# Fitting an antibody to a basic face of HigB toxin

A protein surface rich in arginine and lysine poses a double problem. The positive tips of these side chains need acidic or polar partners to replace the water they lose on binding, while their long carbon stems and hydrophobic neighbors suit nonpolar contact. Here the surface belongs to a bacterial HigB family toxin from a type II toxin-antitoxin system, and the binder is an antibody Fv.

Target: MRVISKRPLRDFWQRHPEARPALEDWFRKASAVQAHSFAQLRETFGSADYVDGFTLFDVGGNRYRIAAVVHYDGQRLYVRQVMTHAEYDRNHWRRA

Starting antibody: VH: QVQLLESGGKLVKPGGSLRLSCAASGFTISDYHMIWIRQAPGKGLEWISYINANDDYSIYADSLMGRFTISRDNAKNSLYLQMNSLRTEDTAVYYCARVDYSIDEDGHDYDNILHWGQGTLVTVSS VL: DIVMTQSPLSLPVTPGEPASISCRSSQSVLLLDVDDELEWYLQKPGQSPQLLIYLASKRFSGVPDRFSGSGSGTDFTLKISRVEAEDAGVYYCMQNVDQRYTFGGGTKVEIK

Predicted starting complex, target first:
């Protein structure tokens, strides 16, 4: 899928350098995946969840989350937010 | 209309300090990454420092060795460069610039430097 | 920091002839295996730099198609197919892999 965009990942690992290898791995997998449904997406991303119109990815085990909107017809993945576990628990990402 | 206006450039002796200001108008300064770039007389462009949008995370060129500090005052919509331990090689025109973020039609993202101030001259001489 | 090296430093060109400018980086500027984070700027006398090429090869909006960028990784080229008088100025490559906006030394293009 086309990941839109690199910016949220770059901004996050600028402040969290330890997250960079895991986020780069996620970006590579997300860019290469050819899924046409959430079920197919979970074949690559087994821990992915769907909540309130967002697809949620676990990155670096349980340390990080990516909230995205996936358009399967267009093969596009829109990154809404990259978060630590604590930021995710505060639920601000839903209010976009 | 987006405008950036630097001020505070003057003649300073080696070892001295100087604070440059950059007043922003037409946009909210905290919404953009901001940078300082300098150009010595007859020389090329040299990036100095960067400050994040929405927070104060800052990055500096290695050559500065901790002598300069970038900061922002959101209430005054202004960017600052504090320069300490000035040397003759710091003589330059200093520009503030706004970093624009764009996504092209193919979904590729990039930064670009579209909006520059007119610059302020700092001269370091005995 | 990534060092950007340009050649030539000065390039006198007859109007209508091609021009070619080289830029080399000390490290790869390829980000996430997808984009070379390299830009070309033109600074005309008395003006602020203006963007010509982004992501090594993509023309910025309004830039004439006589300008083209190529290269990947560490070696990049800006070409002007037919130089015009308005193309005079100093050309800079700039990398932004890690939000450190390091410029090449510049190439002065003069119309003869």
């Amino acid at each position: 899928m086309r990941v839109i965009s690199k910016r949220p990942l770059r901004d996050f690992w600028q402040r969290h350098p330890e997250a960079r290898p895991a986020l780069e791995d996620w970006f590579r997998k997300a860019s290469a995946v050819q899924a046409h449904s959430f079920a197919q997406l979970r074949e690559t991303f087994g821990s992915a969840d769907y909540v309130d119109g967002f697809t949620l990815f676990d990155v670096g085990g349980n340390r990080y989350r990516i909230a995205a909107v996936v358009h399967y017809d267009g093969q596009r993945l829109y990154v809404r937010q990259v978060m630590t576990h604590a930021e995710y628990d505060r639920n601000h990402w839903r209010r976009a | 209309q987006v405008q950036l206006l630097e001020s505070g450039g003057k003649l300073v002796k080696p070892g001295g300090s100087l604070r440059l200001s950059c007043a922003a108008s037409g946009f909210t300064i905290s919404d953009y990454h901001m940078i300082w770039i300098r150009q010595a007389p007859g020389k090329g462009l040299e990036w100095i420092s960067y400050i994040n949008a929405n927070d104060d995370y800052s990055i500096y060129a290695d050559s500065l060795m901790g002598r300069f500090t970038i900061s922002r005052d959101n209430a005054k919509n202004s960017l600052y460069l504090q320069m300490n331990s000035l040397r003759t090689e710091d003589t330059a025109v200093y520009y503030c610039a706004r970093v624009d973020y764009s996504i092209d039609e193919d979904g590729h993202d990039y930064d670009n430097i579209l909006h520059w101030g007119q610059g302020t001259l700092v001269t370091v001489s005995s | 920091d990534i060092v950007m090296t340009q050649s030539p430093l000065s390039l006198p060109v007859t109007p209508g002839e091609p021009a070619s400018i080289s830029c080399r980086s000390s490290q790869s500027v390829l980000l996430l295996d997808v984009d070379d984070e390299l830009e070309w700027y033109l600074q005309k006398p008395g003006q602020s730099p203006q963007l010509l090429i982004y992501l090594a090869s993509k023309r910025f909006s309004g830039v004439p198609d006589r300008f083209s960028g190529s290269g990947s990784g560490t070696d990049f080229t800006l070409k002007i197919s037919r130089v015009e008088a308005e193309d005079a100025g100093v050309y800079y490559c700039m990398q932004n892999v890690d939000q450190r906006y390091t410029f090449g030394g510049g190439t002065k293009v003069e119309i003869k």

All structures and outcomes here are computed, so experiments could tell a different story. Residues are numbered sequentially along each chain, without an antibody numbering scheme.

At the start, heavy-chain CDR-H3 lies along target Arg2 to Arg7, and CDR-H2 meets target Gln14 and Arg15. Light-chain CDR-L1 covers target Lys6, Trp13 and Phe27, while CDR-L3 reaches target Arg10 and Arg20. Each mutant is compared with the template, the best design so far.

## Heavy-chain D109W

This mutation is computed to be unfavorable. Heavy-chain Asp109 in CDR-H3 forms a salt bridge with target Lys6 and hydrogen-bonds to the target backbone at Lys6 and Arg7. Tryptophan keeps its own backbone bond to Lys6 and rests against target Ser5, but loses the carboxylate's interactions, which probably explains the cost.

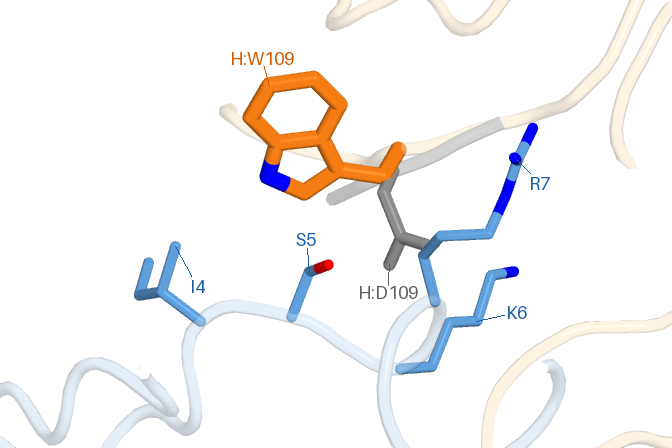
Heavy-chain D109W beside target Ser5, Lys6 and Arg7, with the old side chain gray, the new one orange and target residues blue. The close-ups each come from a single predicted structure, whose polar contacts are dashed; a bond that most other predictions lack is treated as absent in the text.

## Heavy-chain Y101L, D109N and D111I

The modelled interaction gets much weaker. In the template, these CDR-H3 residues engage target Ser5, Lys6 and Arg7, with both aspartates forming salt bridges. The mutant cannot be placed reliably, so its contacts are unknown, but removing acids opposite a basic patch is a plausible cause.

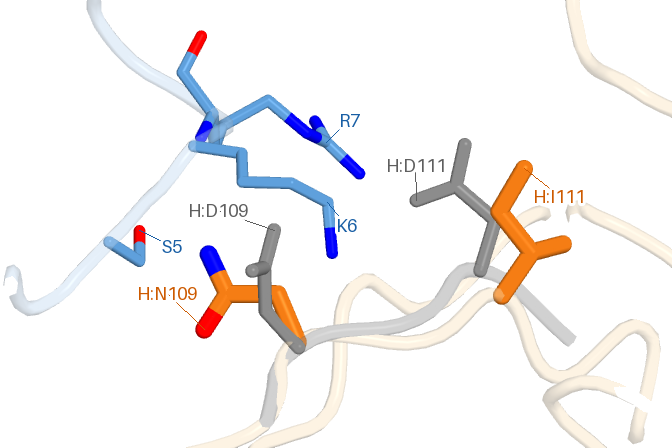
Heavy-chain D109N and D111I near target Ser5, Lys6 and Arg7, with the mutant overlaid on the template's pose.

## Heavy-chain Y101F and light-chain V97T

Predicted binding is essentially unchanged. Phenylalanine gives up the tyrosine's hydrogen bond to target Ser5 but lies against Ser5 and Arg7, suggesting that the hydroxyl is dispensable. Light-chain Thr97 only grazes target Arg10, losing valine's backbone bond. The template stays.

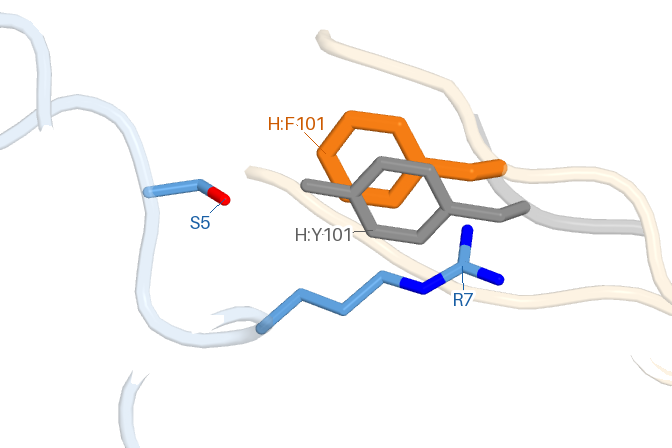
Heavy-chain Y101F with target Ser5 and Arg7.

## Heavy-chain G107L and D111E

Together these mutations are computed to be favorable. Heavy-chain Gly107 hardly reaches the target, whereas leucine nestles against Ile4 and Arg76 on the target's strands and makes a backbone hydrogen bond to Arg2. Glu111 loses the aspartate's salt bridge to target Arg7 and sits near the like-charged target Asp11. Leucine thus looks the likelier source of the gain, though this pair cannot prove it. Both enter the template.

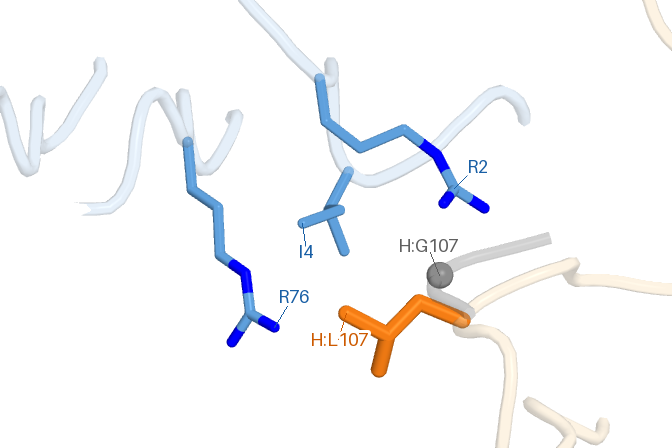
Heavy-chain G107L with target Arg2, Ile4 and Arg76.

## Heavy-chain N54G and Y57F, light-chain V97D

The modelled interaction stays about level. In CDR-H2, position 54 has no lasting target contact either way, and Phe57 still covers target Gln14 and Arg15 without tyrosine's bond to the Gln14 backbone. Light-chain Asp97 gains a salt bridge to target Arg20, perhaps offset by lost hydrogen bonds. None is carried forward.

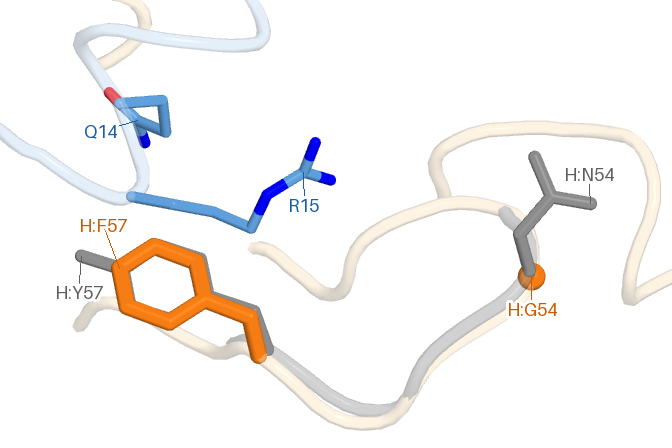
Heavy-chain Y57F and N54G near target Gln14 and Arg15.

## Heavy-chain L107W, light-chain L32W and V34Q

This mutant is computed to be strongly unfavorable. Heavy-chain Trp107 extends to target Tyr78 but loses the backbone bond to Arg2. In CDR-L1, Trp32 trades leucine's contact with target Lys6 for Leu9 and a hydrogen bond to Glu24, while Gln34 keeps target Phe27 and adds Arg2. Heavy-chain Asp106 and Asp109 also lose contacts, so the added bulk may displace CDR-H3.

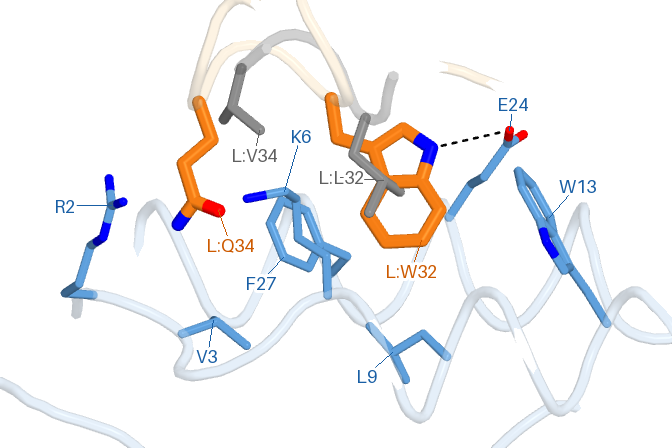
Light-chain L32W and V34Q among target Arg2, Lys6, Trp13, Glu24 and Phe27.

## Heavy-chain Y50T and D106Y, light-chain L32H

Modelled binding weakens sharply. Heavy-chain Thr50 loses a marginal contact with target Gln14, and Tyr106 loses the backbone bond to target Arg2. Light-chain His32 hydrogen-bonds to target Glu24 but abandons Lys6, Trp13 and Phe27. A polar ring probably suits this largely hydrophobic patch poorly, although the other mutations may share the cost.

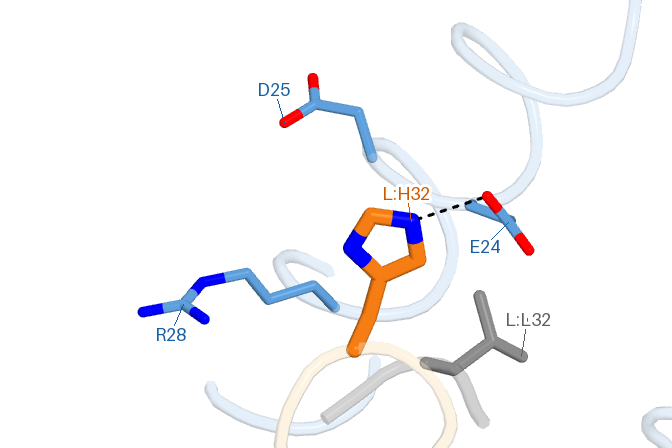
Light-chain L32H near target Glu24, Asp25 and Arg28, with the template overlaid on the mutant's pose.

## Heavy-chain H108N, light-chain L32F and L55W

The computed effect is very unfavorable. Heavy-chain Asn108 hydrogen-bonds to target Arg2, which histidine only brushes. Light-chain Phe32 keeps leucine's partners and adds target Leu9, while position 55 remains peripheral to target Lys6. These contacts do not explain the drop, but heavy-chain Asp109 loses hydrogen bonds to target Lys6 and Arg7, possibly through crowding by the larger rings.

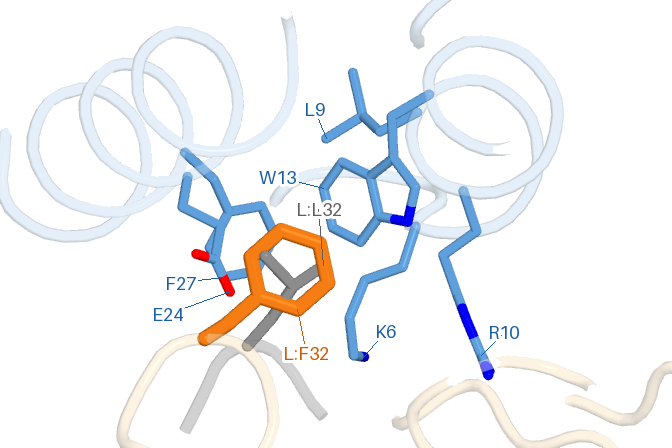
Light-chain L32F among target Lys6, Leu9, Trp13, Glu24 and Phe27.

## Heavy-chain Y57F and H108N, light-chain Q99F

The modelled interaction gets stronger. Heavy-chain Asn108 again bonds to target Arg2, and Phe57 keeps only its packing against target Gln14. In CDR-L3, Phe99 gives up glutamine's hydrogen bonds to target Asp11 and Gln14 and lies against Arg10 and Gln14. Heavy-chain Tyr50 and Asn52 now hydrogen-bond to that target glutamine, perhaps compensating. No single mutation can claim the gain, and all three join the template.

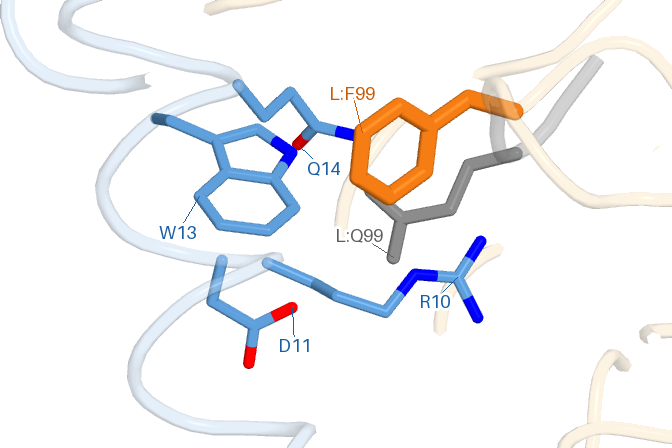
Light-chain Q99F with target Arg10, Asp11, Trp13 and Gln14.

## Heavy-chain Y101R, light-chain D35L and F99P

This combination is computed to be highly unfavorable. Heavy-chain Arg101 gains a salt bridge to target Asp11, but loses the bond to Ser5 and brings positive charge beside Arg7. Light-chain Leu35 cannot keep aspartate's salt bridge to target Lys6, and Pro99 loses target Arg10. Making the antibody more positive against a basic patch likely contributes.

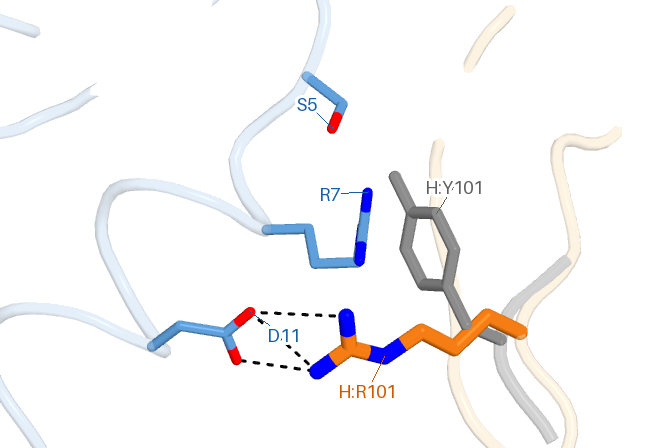
Heavy-chain Y101R with target Ser5, Arg7 and Asp11.

## Heavy-chain F57W, light-chain L32G and L55F

Predicted binding falls steeply, and no dependable structure of the complex emerges. Heavy-chain position 57, beside target Gln14, and the peripheral light-chain position 55 both grow. Glycine at light-chain 32 removes the side chain covering target Lys6, Trp13, Glu24 and Phe27, making it a reasonable but unproven suspect.

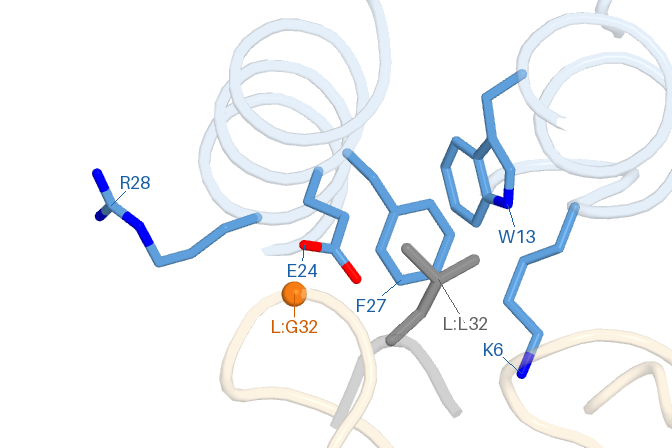
Light-chain L32G near target Lys6, Trp13, Glu24 and Phe27.

## Light-chain F99A

This mutation is computed to be roughly neutral. Alanine keeps contact with target Gln14 and loses Arg10, while light-chain Glu37 gains a salt bridge to target Arg7. The ring appears unnecessary, which cautions against crediting it for the earlier gain. The template keeps Phe99.

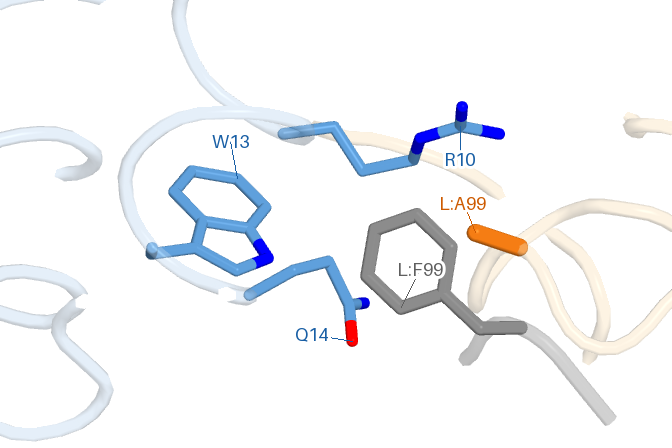
Light-chain F99A with target Arg10, Trp13 and Gln14.

## Heavy-chain N52S

The modelled interaction gets weaker. Heavy-chain Asn52 hydrogen-bonds to target Gln14, which the shorter serine fails to reach, and a new salt bridge from heavy-chain Asp56 to target Arg15 does not make up the difference. The Gln14 bond also vanishes in some mutants without penalty, so it may be only part of the explanation.

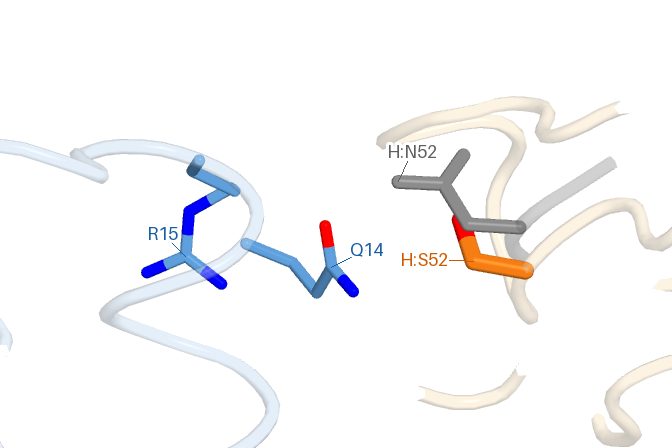
Heavy-chain N52S near target Gln14 and Arg15.

## Heavy-chain L107G and light-chain F99A

This pair is computed to be strongly unfavorable. Heavy-chain Gly107 loses the contacts with target Ile4 and Arg76 and the backbone bond to Arg2. Light-chain Ala99 only skims target Arg10 and Gln14. Because F99A alone is about neutral, the missing leucine is probably the main cause.

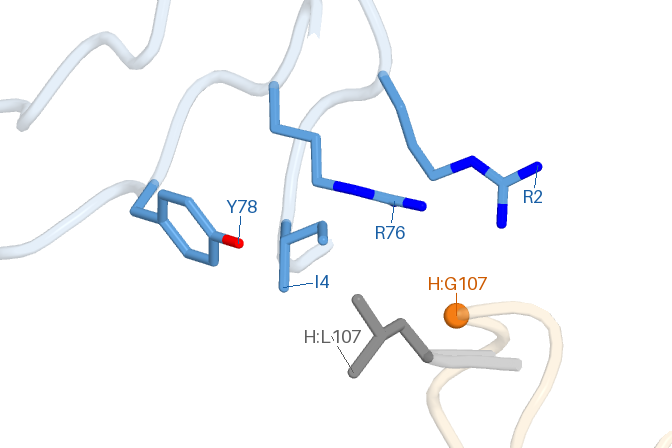
Heavy-chain L107G near target Arg2, Ile4, Arg76 and Tyr78.

## Heavy-chain L107A

Modelled binding weakens. Alanine makes only faint contact with target Arg2, Ile4 and Arg76. This single mutation isolates the value of leucine, whose longer side chain apparently reaches nonpolar surface that a methyl group cannot.

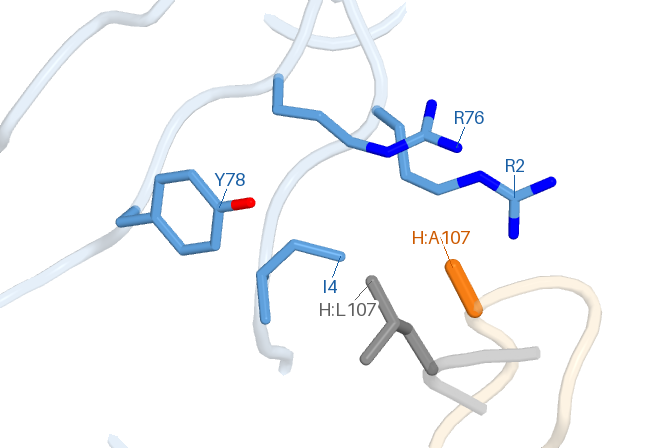
Heavy-chain L107A near target Arg2, Ile4, Arg76 and Tyr78.

## Heavy-chain D56A and Y101V

The result is computed to be unfavorable. Heavy-chain position 56 has no stable target contact before or after, while Val101 still touches target Arg7 but loses the bond to Ser5. Since phenylalanine is tolerated without that bond, the missing ring or the lost negative charge is a likelier cause.

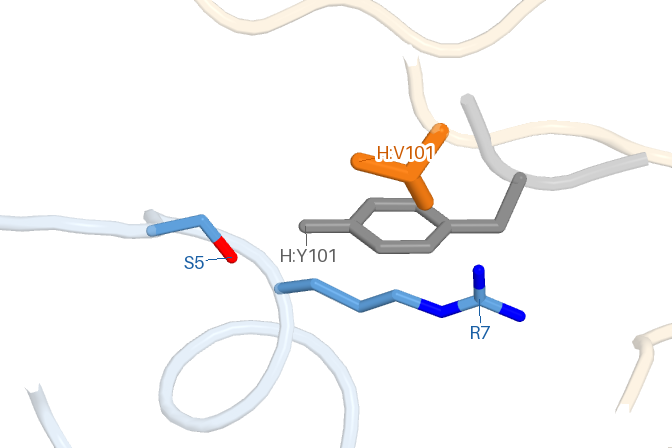
Heavy-chain Y101V with target Ser5 and Arg7.

## Heavy-chain H33K

The modelled interaction gets stronger. Heavy-chain His33 in CDR-H1 lies at the fringe of target Arg7 and Asp11, and lysine makes no persistent target contact, so direct contacts do not explain the gain. Heavy-chain Glu111 is no longer close to target Asp11, which may relieve repulsion. Lys33 is carried forward.

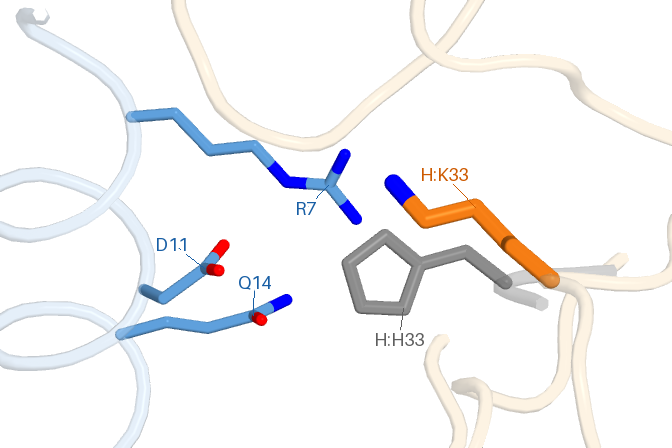
Heavy-chain H33K near target Arg7, Asp11 and Gln14.

## What this target wants from a binder

The best design carries heavy-chain H33K, Y57F, G107L, H108N and D111E with light-chain Q99F. Its predicted binding is far stronger than that of the starting antibody, and its interface is modelled with confidence.

Final antibody: VH: QVQLLESGGKLVKPGGSLRLSCAASGFTISDYKMIWIRQAPGKGLEWISYINANDDFSIYADSLMGRFTISRDNAKNSLYLQMNSLRTEDTAVYYCARVDYSIDEDLNDYENILHWGQGTLVTVSS VL: DIVMTQSPLSLPVTPGEPASISCRSSQSVLLLDVDDELEWYLQKPGQSPQLLIYLASKRFSGVPDRFSGSGSGTDFTLKISRVEAEDAGVYYCMQNVDFRYTFGGGTKVEIK

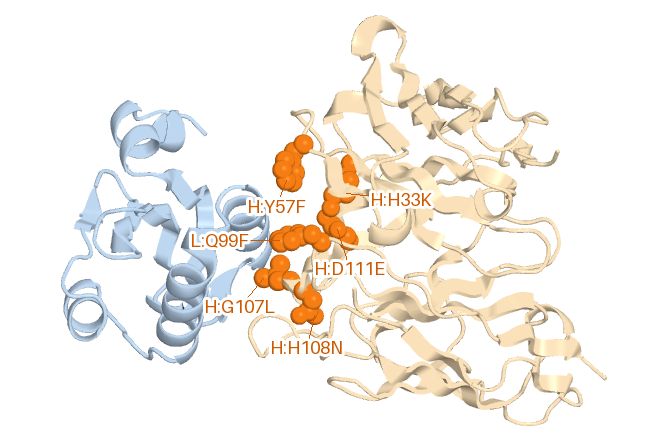
The final complex, with the target pale blue, the antibody pale orange and side chains that differ from the start as orange spheres.

The predictions favor acids around target Lys6 and Arg10, supplied by heavy-chain Asp109 and light-chain Asp35 and Glu37. Of these, only Asp109 is tested alone. They also favor leucine at heavy-chain 107, against target Ile4 and Arg76, and at light-chain 32, against target Trp13 and Phe27. Every replacement of Leu32 fares badly in the models, though always alongside other mutations.

Polar partners complete the modelled interface: heavy-chain Tyr50 and Asn52 at target Gln14, and heavy-chain Asn108 at target Arg2. An aromatic ring seems to suit heavy-chain 101 beside target Arg7, while light-chain 99 accepts phenylalanine or alanine.

The predictions argue against stripping the acids around target Lys6, shortening heavy-chain Asn52 or Leu107, and crowding CDR-L1 with large rings. Charge is best judged locally, since heavy-chain Lys33 is computed to help even on this basic face.